The target was a nonstructural protein, or possibly one domain of it, with the sequence: MKLYALHDRKACAFSSFHVERSDAQASRGFADAVRAKDSVFSKYPEDFELVSLCDVHAEYDDLPTHMAVGAMEFRVVLSASQVVSLDAAASGQLSLLKEA

The starting binder was a nanobody with the sequence: QVQLQESGGGLVQAGGSLTLSCAVSGLENFLYGAGWFRQAPGKEREFVAAISYDGDSTYYTDSVKGRFTISRDNAKNTVFLQMNSLKPEDTAVYYCAAELFADDDLSPDEGSFDYWGQGTQVTVSS

The site was mostly helical. One stretch of the target ran from loop residue R21 through D23, A24, Q25, S27, R28 and A31 to R35; another ran from strand residue L78 through Q82, V83, L86, A89 and A90 to Q93. Numbering is sequential along each chain and follows no antibody scheme. All structures and binding effects here were computed, and only experiments could confirm them.

Each variant was compared with the parent, the best design up to that point. The starting nanobody had no reliably modelled position on the target, so its residues had no dependable contacts.

Variant 1 combined D103E + Y115S in CDR3, lengthening an acidic side chain and removing an aromatic ring. It scored below the parent. Its placement was also uncertain, leaving no contacts to explain the difference.

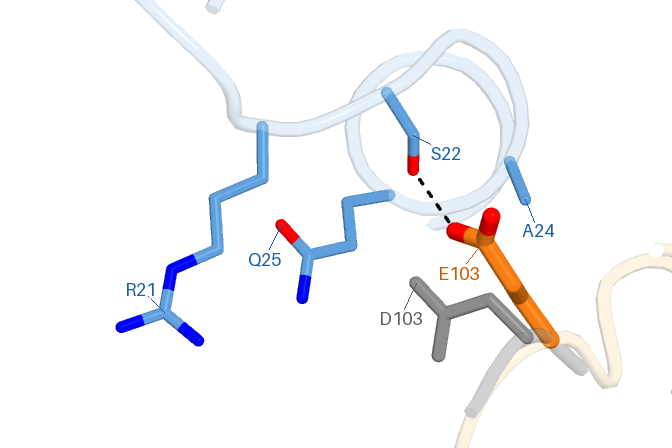
D103E near target R21, S22, A24 and Q25, with the old side chain gray, the new one orange and target residues blue. In every panel, a dashed line is a polar contact in that particular model; the discussion ignores those that don't recur across predictions.

In variant 2, N29W + D103S put a large ring into CDR1 and took a charge out of CDR3. The pair was predicted to impair binding, and no dependable pose emerged.

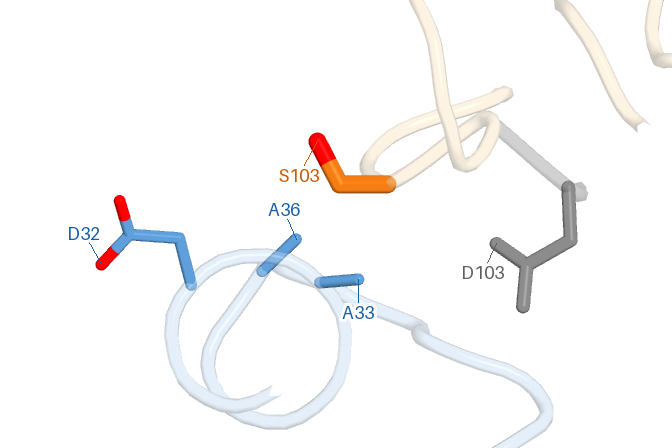
D103S near target D32, A33 and A36, with the old binder overlaid on the new pose.

Variant 3 replaced neighboring hydrophobic residues in CDR3 through L100P + F101L. The modelled interface deteriorated. Proline restricts a backbone and leucine offers less surface than phenylalanine, but without a settled pose neither could be blamed.

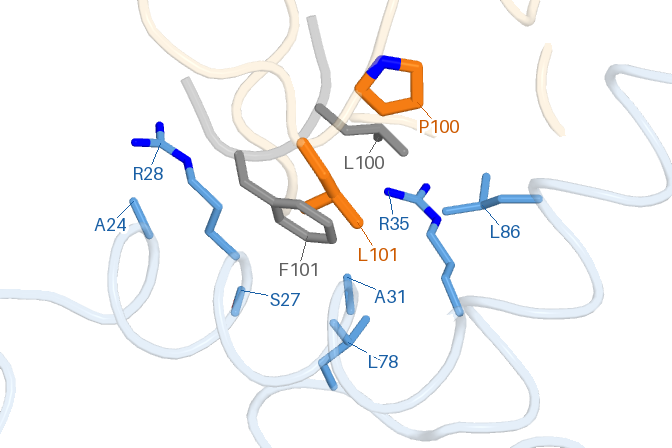
L100P + F101L near target S27, R28, A31, L78 and L86.

G26R + D105N, in variant 4, added a positive charge to CDR1 and removed a negative one from CDR3. This more positive nanobody scored below the parent and still lacked a clear docking position.

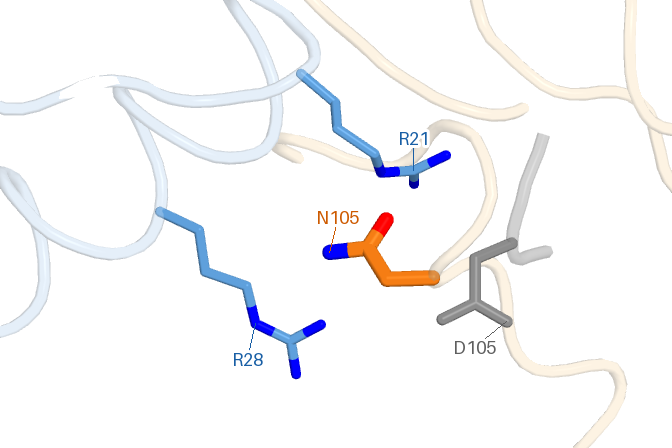
D105N near target R21 and R28.

Variant 5 exchanged aromatic residues in CDR1 and CDR3 for flexible ones, with F30M + Y115R. Binding was predicted to suffer, and the model again gave no trustworthy contacts.

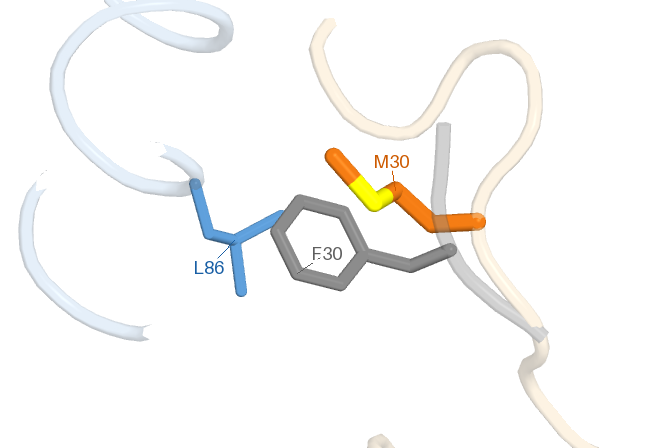
F30M near target L86, with the old binder overlaid on the new pose.

With F30Y + Y53V, variant 6 added a hydroxyl in CDR1 and shortened a CDR2 side chain. It scored below the parent, its orientation unresolved.

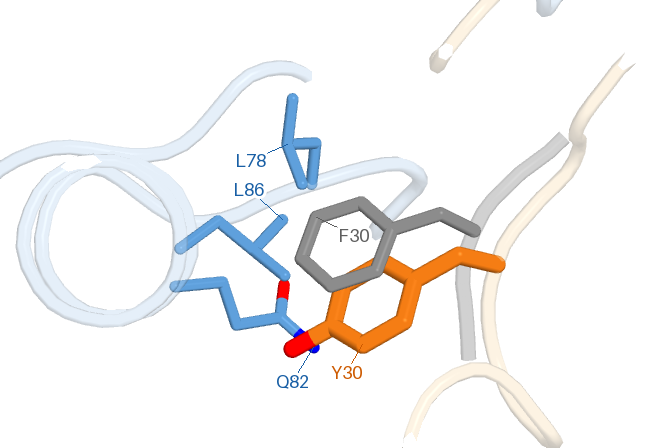
F30Y near target L78, Q82 and L86.

Variant 7, D103N + Y115D, effectively moved a negative charge along CDR3 at the expense of a ring. The modelled interface deteriorated, with no firm pose to show why.

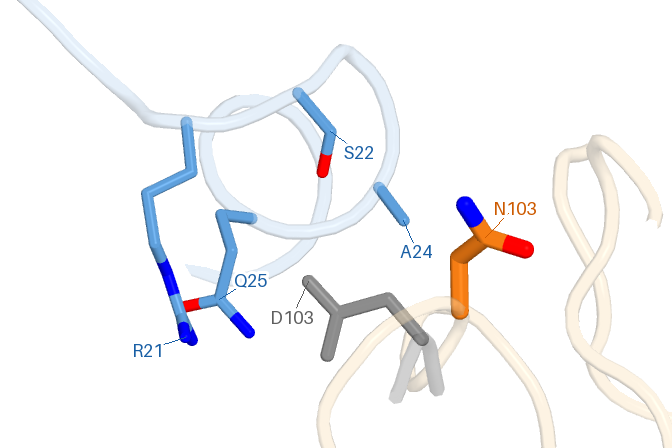
D103N near target R21, S22, A24 and Q25.

In variant 8, F30R + Y115S made two aromatic positions polar. These swaps were predicted to impair binding and left the placement uncertain. Like all the preceding swaps, they were discarded.

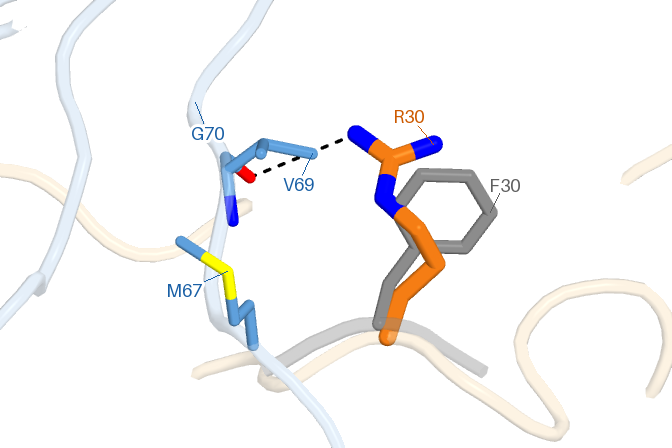
F30R near target M67, V69 and G70, with the old binder overlaid on the new pose.

Variant 9 paired F30I + F101W, giving CDR1 a branched hydrophobic residue and CDR3 a larger ring. The modelled interface improved, and a credible pose appeared. Binder I30 rested against target L78 and L86. Binder W101 lay among target S27, R28, A31, R35, L78, V83 and L86, hydrogen bonding to target D87 and, through its own backbone, to target R28. Covering this partly hydrophobic surface probably anchored the nanobody, although the swaps could not be credited separately. This variant became the parent.

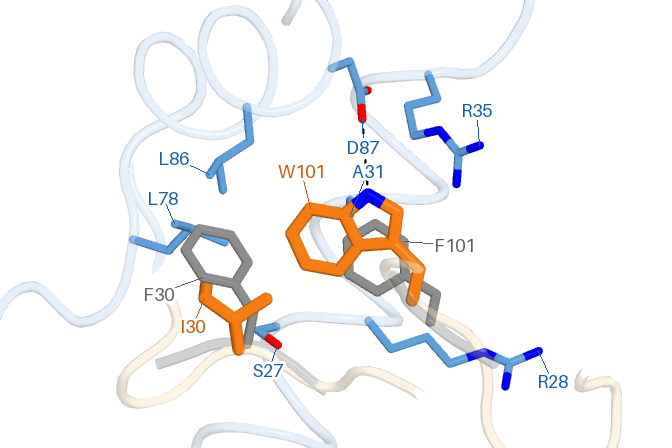
F30I + F101W near target R28, A31, L78, L86 and D87, with the old binder overlaid on the new pose.

Variant 10 made W101Y + Y115F in CDR3. Binder W101 had held the broad contacts just described, while Y115 had lain against target A89 and A90 and hydrogen bonded to the backbone of target L86. The pair was predicted to improve binding and was carried forward.

The smaller Y101 retained packing with target S27, R28, A31 and L78, and F115 stayed on the alanines without the hydrogen bond. Elsewhere, binder L31 gained contact with target D23, and binder D103 with target A24. Binder N29 let go of target D23 and S27, and binder I30 of target L78. The rings may have allowed the loops to seat better, even though each made fewer interactions.

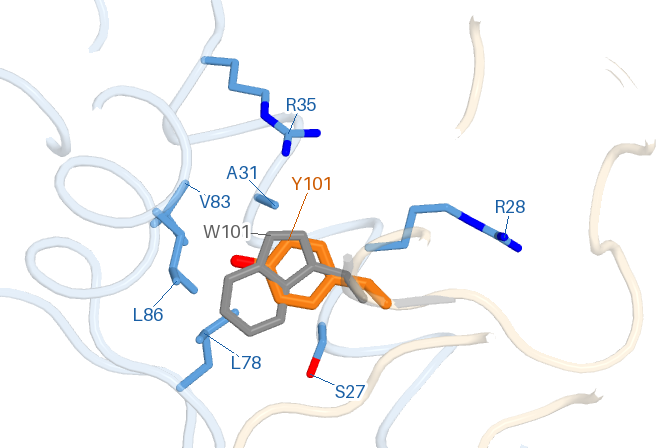
W101Y near target S27, R28, A31 and L78, with the old binder overlaid on the new pose.

Variant 11 introduced Y53D + D103G. Y53 in CDR2 had made no persistent contact, whereas D103 in CDR3 had hydrogen bonded to target S22 and leaned on target A24. It scored above the parent and replaced it. Both new residues only grazed target A24, so direct contacts did not explain the gain. Glycine may have eased the loop's turn, or the relocated charge may have suited the target's arginines.

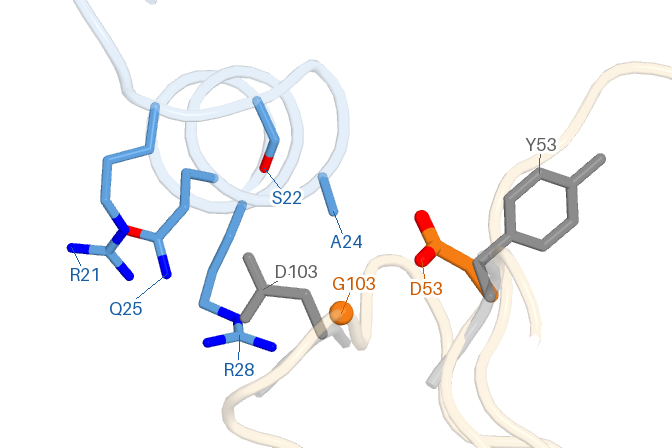
Y53D + D103G near target R21, S22, A24, Q25 and R28.

Variant 12 carried Y101D + F115Y. Binder Y101 had packed against target S27, R28, A31 and L78, with a backbone hydrogen bond to R28, and binder F115 had covered target A89 and A90. The modelled interface deteriorated sharply, and the pose was no longer reliable. A short, charged aspartate was probably a poor substitute for a ring against alanine and leucine, though the other swap could also have contributed.

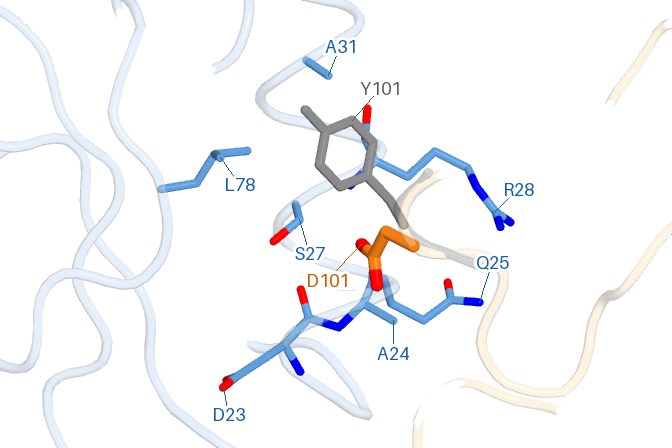
Y101D near target S27, R28, A31 and L78, with the variant overlaid on the earlier design's pose.

In variant 13, L27F + A102G altered two marginal contacts: L27 in CDR1 had brushed target L86, and A102 in CDR3 had brushed target A24 and R28. It scored below the parent. Binder F27 did pack against target L86, but G102 only skimmed target A24, and binder L31 lost its packing there. A looser CDR3 or a displaced CDR1 may have outweighed the new contact.

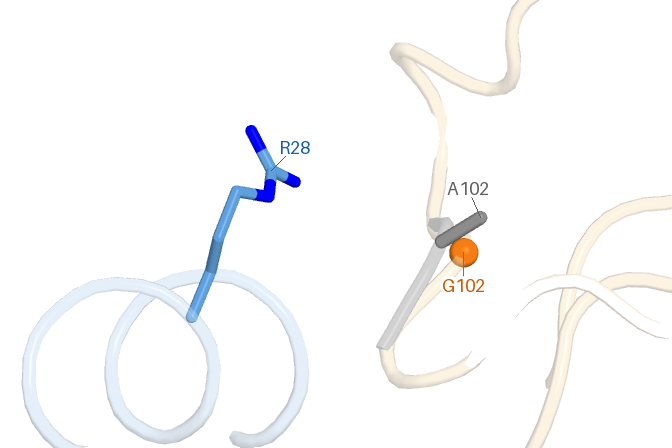
A102G near target R28.

Variant 14, Y101F + F115Y, moved a hydroxyl from the ring beside target S27 and R28 to the ring on target A89 and A90. This was predicted to impair binding severely. Binder F101 contacted target A31, L78 and V83 but lost S27 and R28, including the backbone hydrogen bond. Binder Y115 kept its packing and hydrogen bonded to the backbone of target L86 and A90. Binder D104 gained a backbone hydrogen bond to target Q25, while binder D114 came close to the similarly charged target D87. The lost grip on target R28 and that repulsion plausibly cost more than the new bonds supplied.

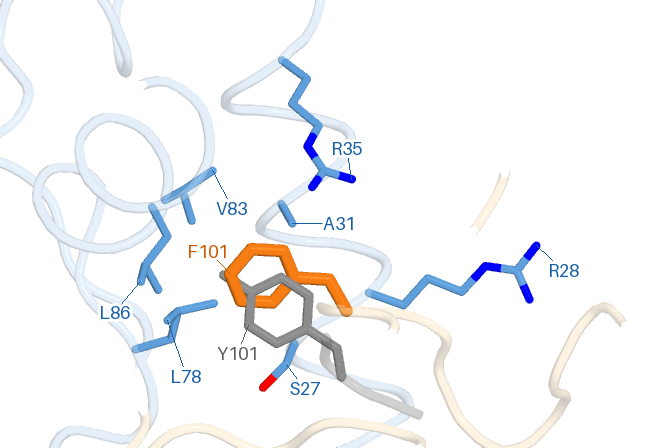
Y101F near target S27, R28, A31, L78 and V83.

E99S + D105S removed two CDR3 charges in variant 15. Binder E99 had lightly touched target R28, and binder D105 had formed a salt bridge with it. The variant scored far below the parent. Binder S99 made no lasting contact, and S105 merely brushed target Q25 and R28. Losing negative charge around that arginine was the likely cause.

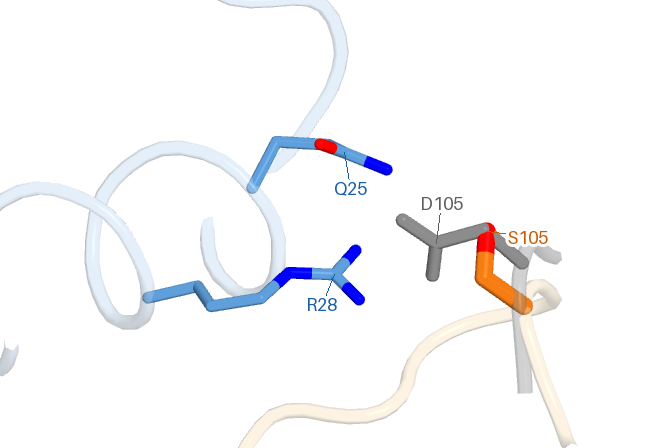
D105S near target Q25 and R28.

Variant 16 made L100F + A102P on either side of binder Y101, where L100 had packed against target L86 and A102 had grazed target A24 and R28. The modelled interface deteriorated greatly. Binder F100 still met target L86, binder L27 joined it, and P102 just reached target R28. However, binder Y101 left target S27 while gaining R35 and V83, and binder D105 lost its salt bridge. Added bulk and rigidity may have pushed the loop out of alignment.

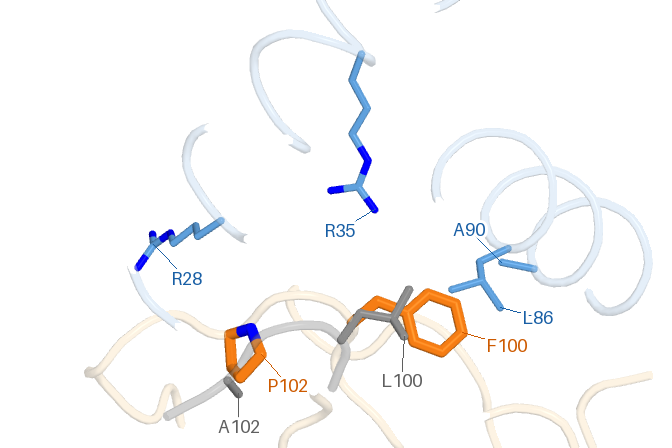
L100F + A102P near target R28, R35, L86 and A90.

Variant 17 restored two starting residues with G103D + F115Y. The glycine had only skimmed target A24, and the phenylalanine had rested on target A89 and A90. A large loss of binding was predicted. Yet binder D103 formed a salt bridge with target R21, hydrogen bonded to S22 and packed against A24, while binder Y115 added hydrogen bonds to the backbone of target L86 and A90. These contacts did not account for the result; loop strain or the cost of stripping water from polar groups might have.

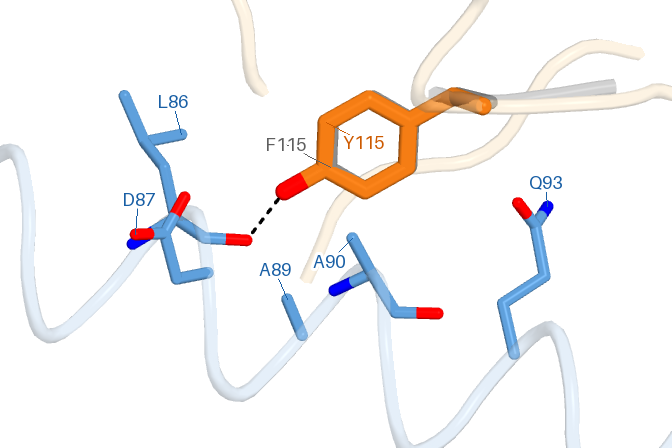
F115Y near target L86, D87, A89, A90 and Q93.

In variant 18, L100H + D114N changed the leucine lying on target L86 and an aspartate at the fringe of target A90 and Q93. It scored far below the parent and had no dependable pose. Polar histidine may have matched target L86 poorly, but the swaps were not tested apart.

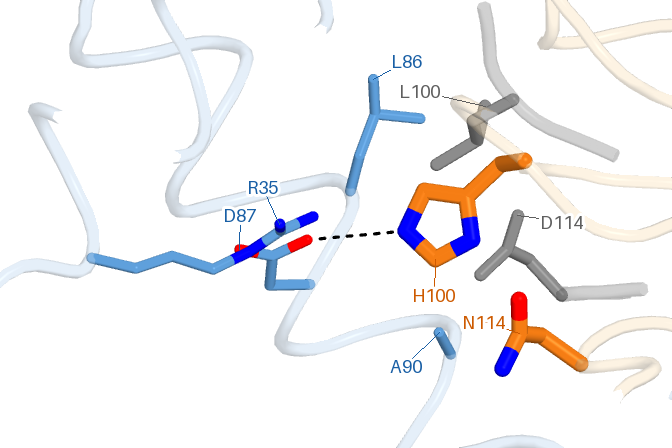
L100H + D114N near target R35, L86, D87 and A90.

Variant 19 combined L100V + Y101F, trimming the side chain on target L86 and the ring against target S27, R28, A31 and L78. The swaps were predicted to impair binding greatly, and the pose shifted. Binder V100 made no steady contact. Binder F101 kept target S27, A31 and L78 and gained R35, V83 and L86, but lost R28. Binder I30 reached target S27 and binder W116 reached target L97, while binder L31 left target D23 and A24 and binder D104 lost its salt bridge with target R21. Valine was probably too short, and phenylalanine again seemed to sit differently from tyrosine.

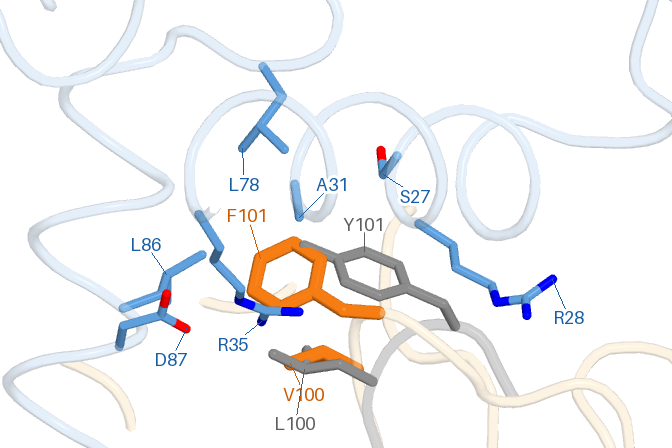
L100V + Y101F near target S27, R28, A31, L78 and L86, with the old binder overlaid on the new pose.

The best design overall was variant 11, which differed from the start by F30I + Y53D + F101Y + D103G + Y115F. It scored far above the starting nanobody, and its interface was modelled with moderate confidence. Its sequence was: QVQLQESGGGLVQAGGSLTLSCAVSGLENILYGAGWFRQAPGKEREFVAAISDDGDSTYYTDSVKGRFTISRDNAKNTVFLQMNSLKPEDTAVYYCAAELYAGDDLSPDEGSFDFWGQGTQVTVSS

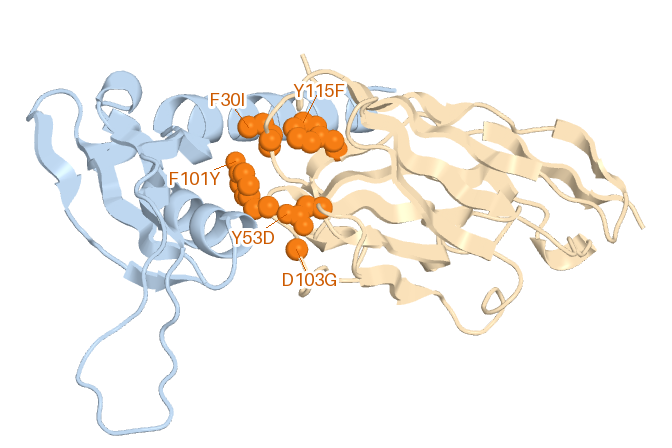
The whole final complex, with the target pale blue, the binder pale orange and side chains that differ from the start as orange spheres.

The predictions favored a hydrophobic core flanked by acidic residues. At its center was binder Y101, against target S27, R28, A31 and L78, with its backbone bonded to R28. Branched hydrophobic side chains, binder I30 and L100, covered target L86, while binder L31 met target D23 and A24, and binder F115 lay on target A89 and A90. Binder D104 and D105 paired with target R21 and R28, respectively, and the backbone of framework residue W116 hydrogen bonded to target Q93. Small residues appeared to suit binder positions 102 and 103, specifically alanine followed by glycine.

Because swaps always came in pairs, the warnings remained inferences. The predictions disfavored replacing binder Y101 with phenylalanine or aspartate, making L100 shorter, bulkier or polar, removing the acids near target R28, and restoring tyrosine at binder position 115. Extra hydrogen bonds alone did not ensure better predicted binding; the favored arrangement held the hydrophobic packing and both arginine pairings together.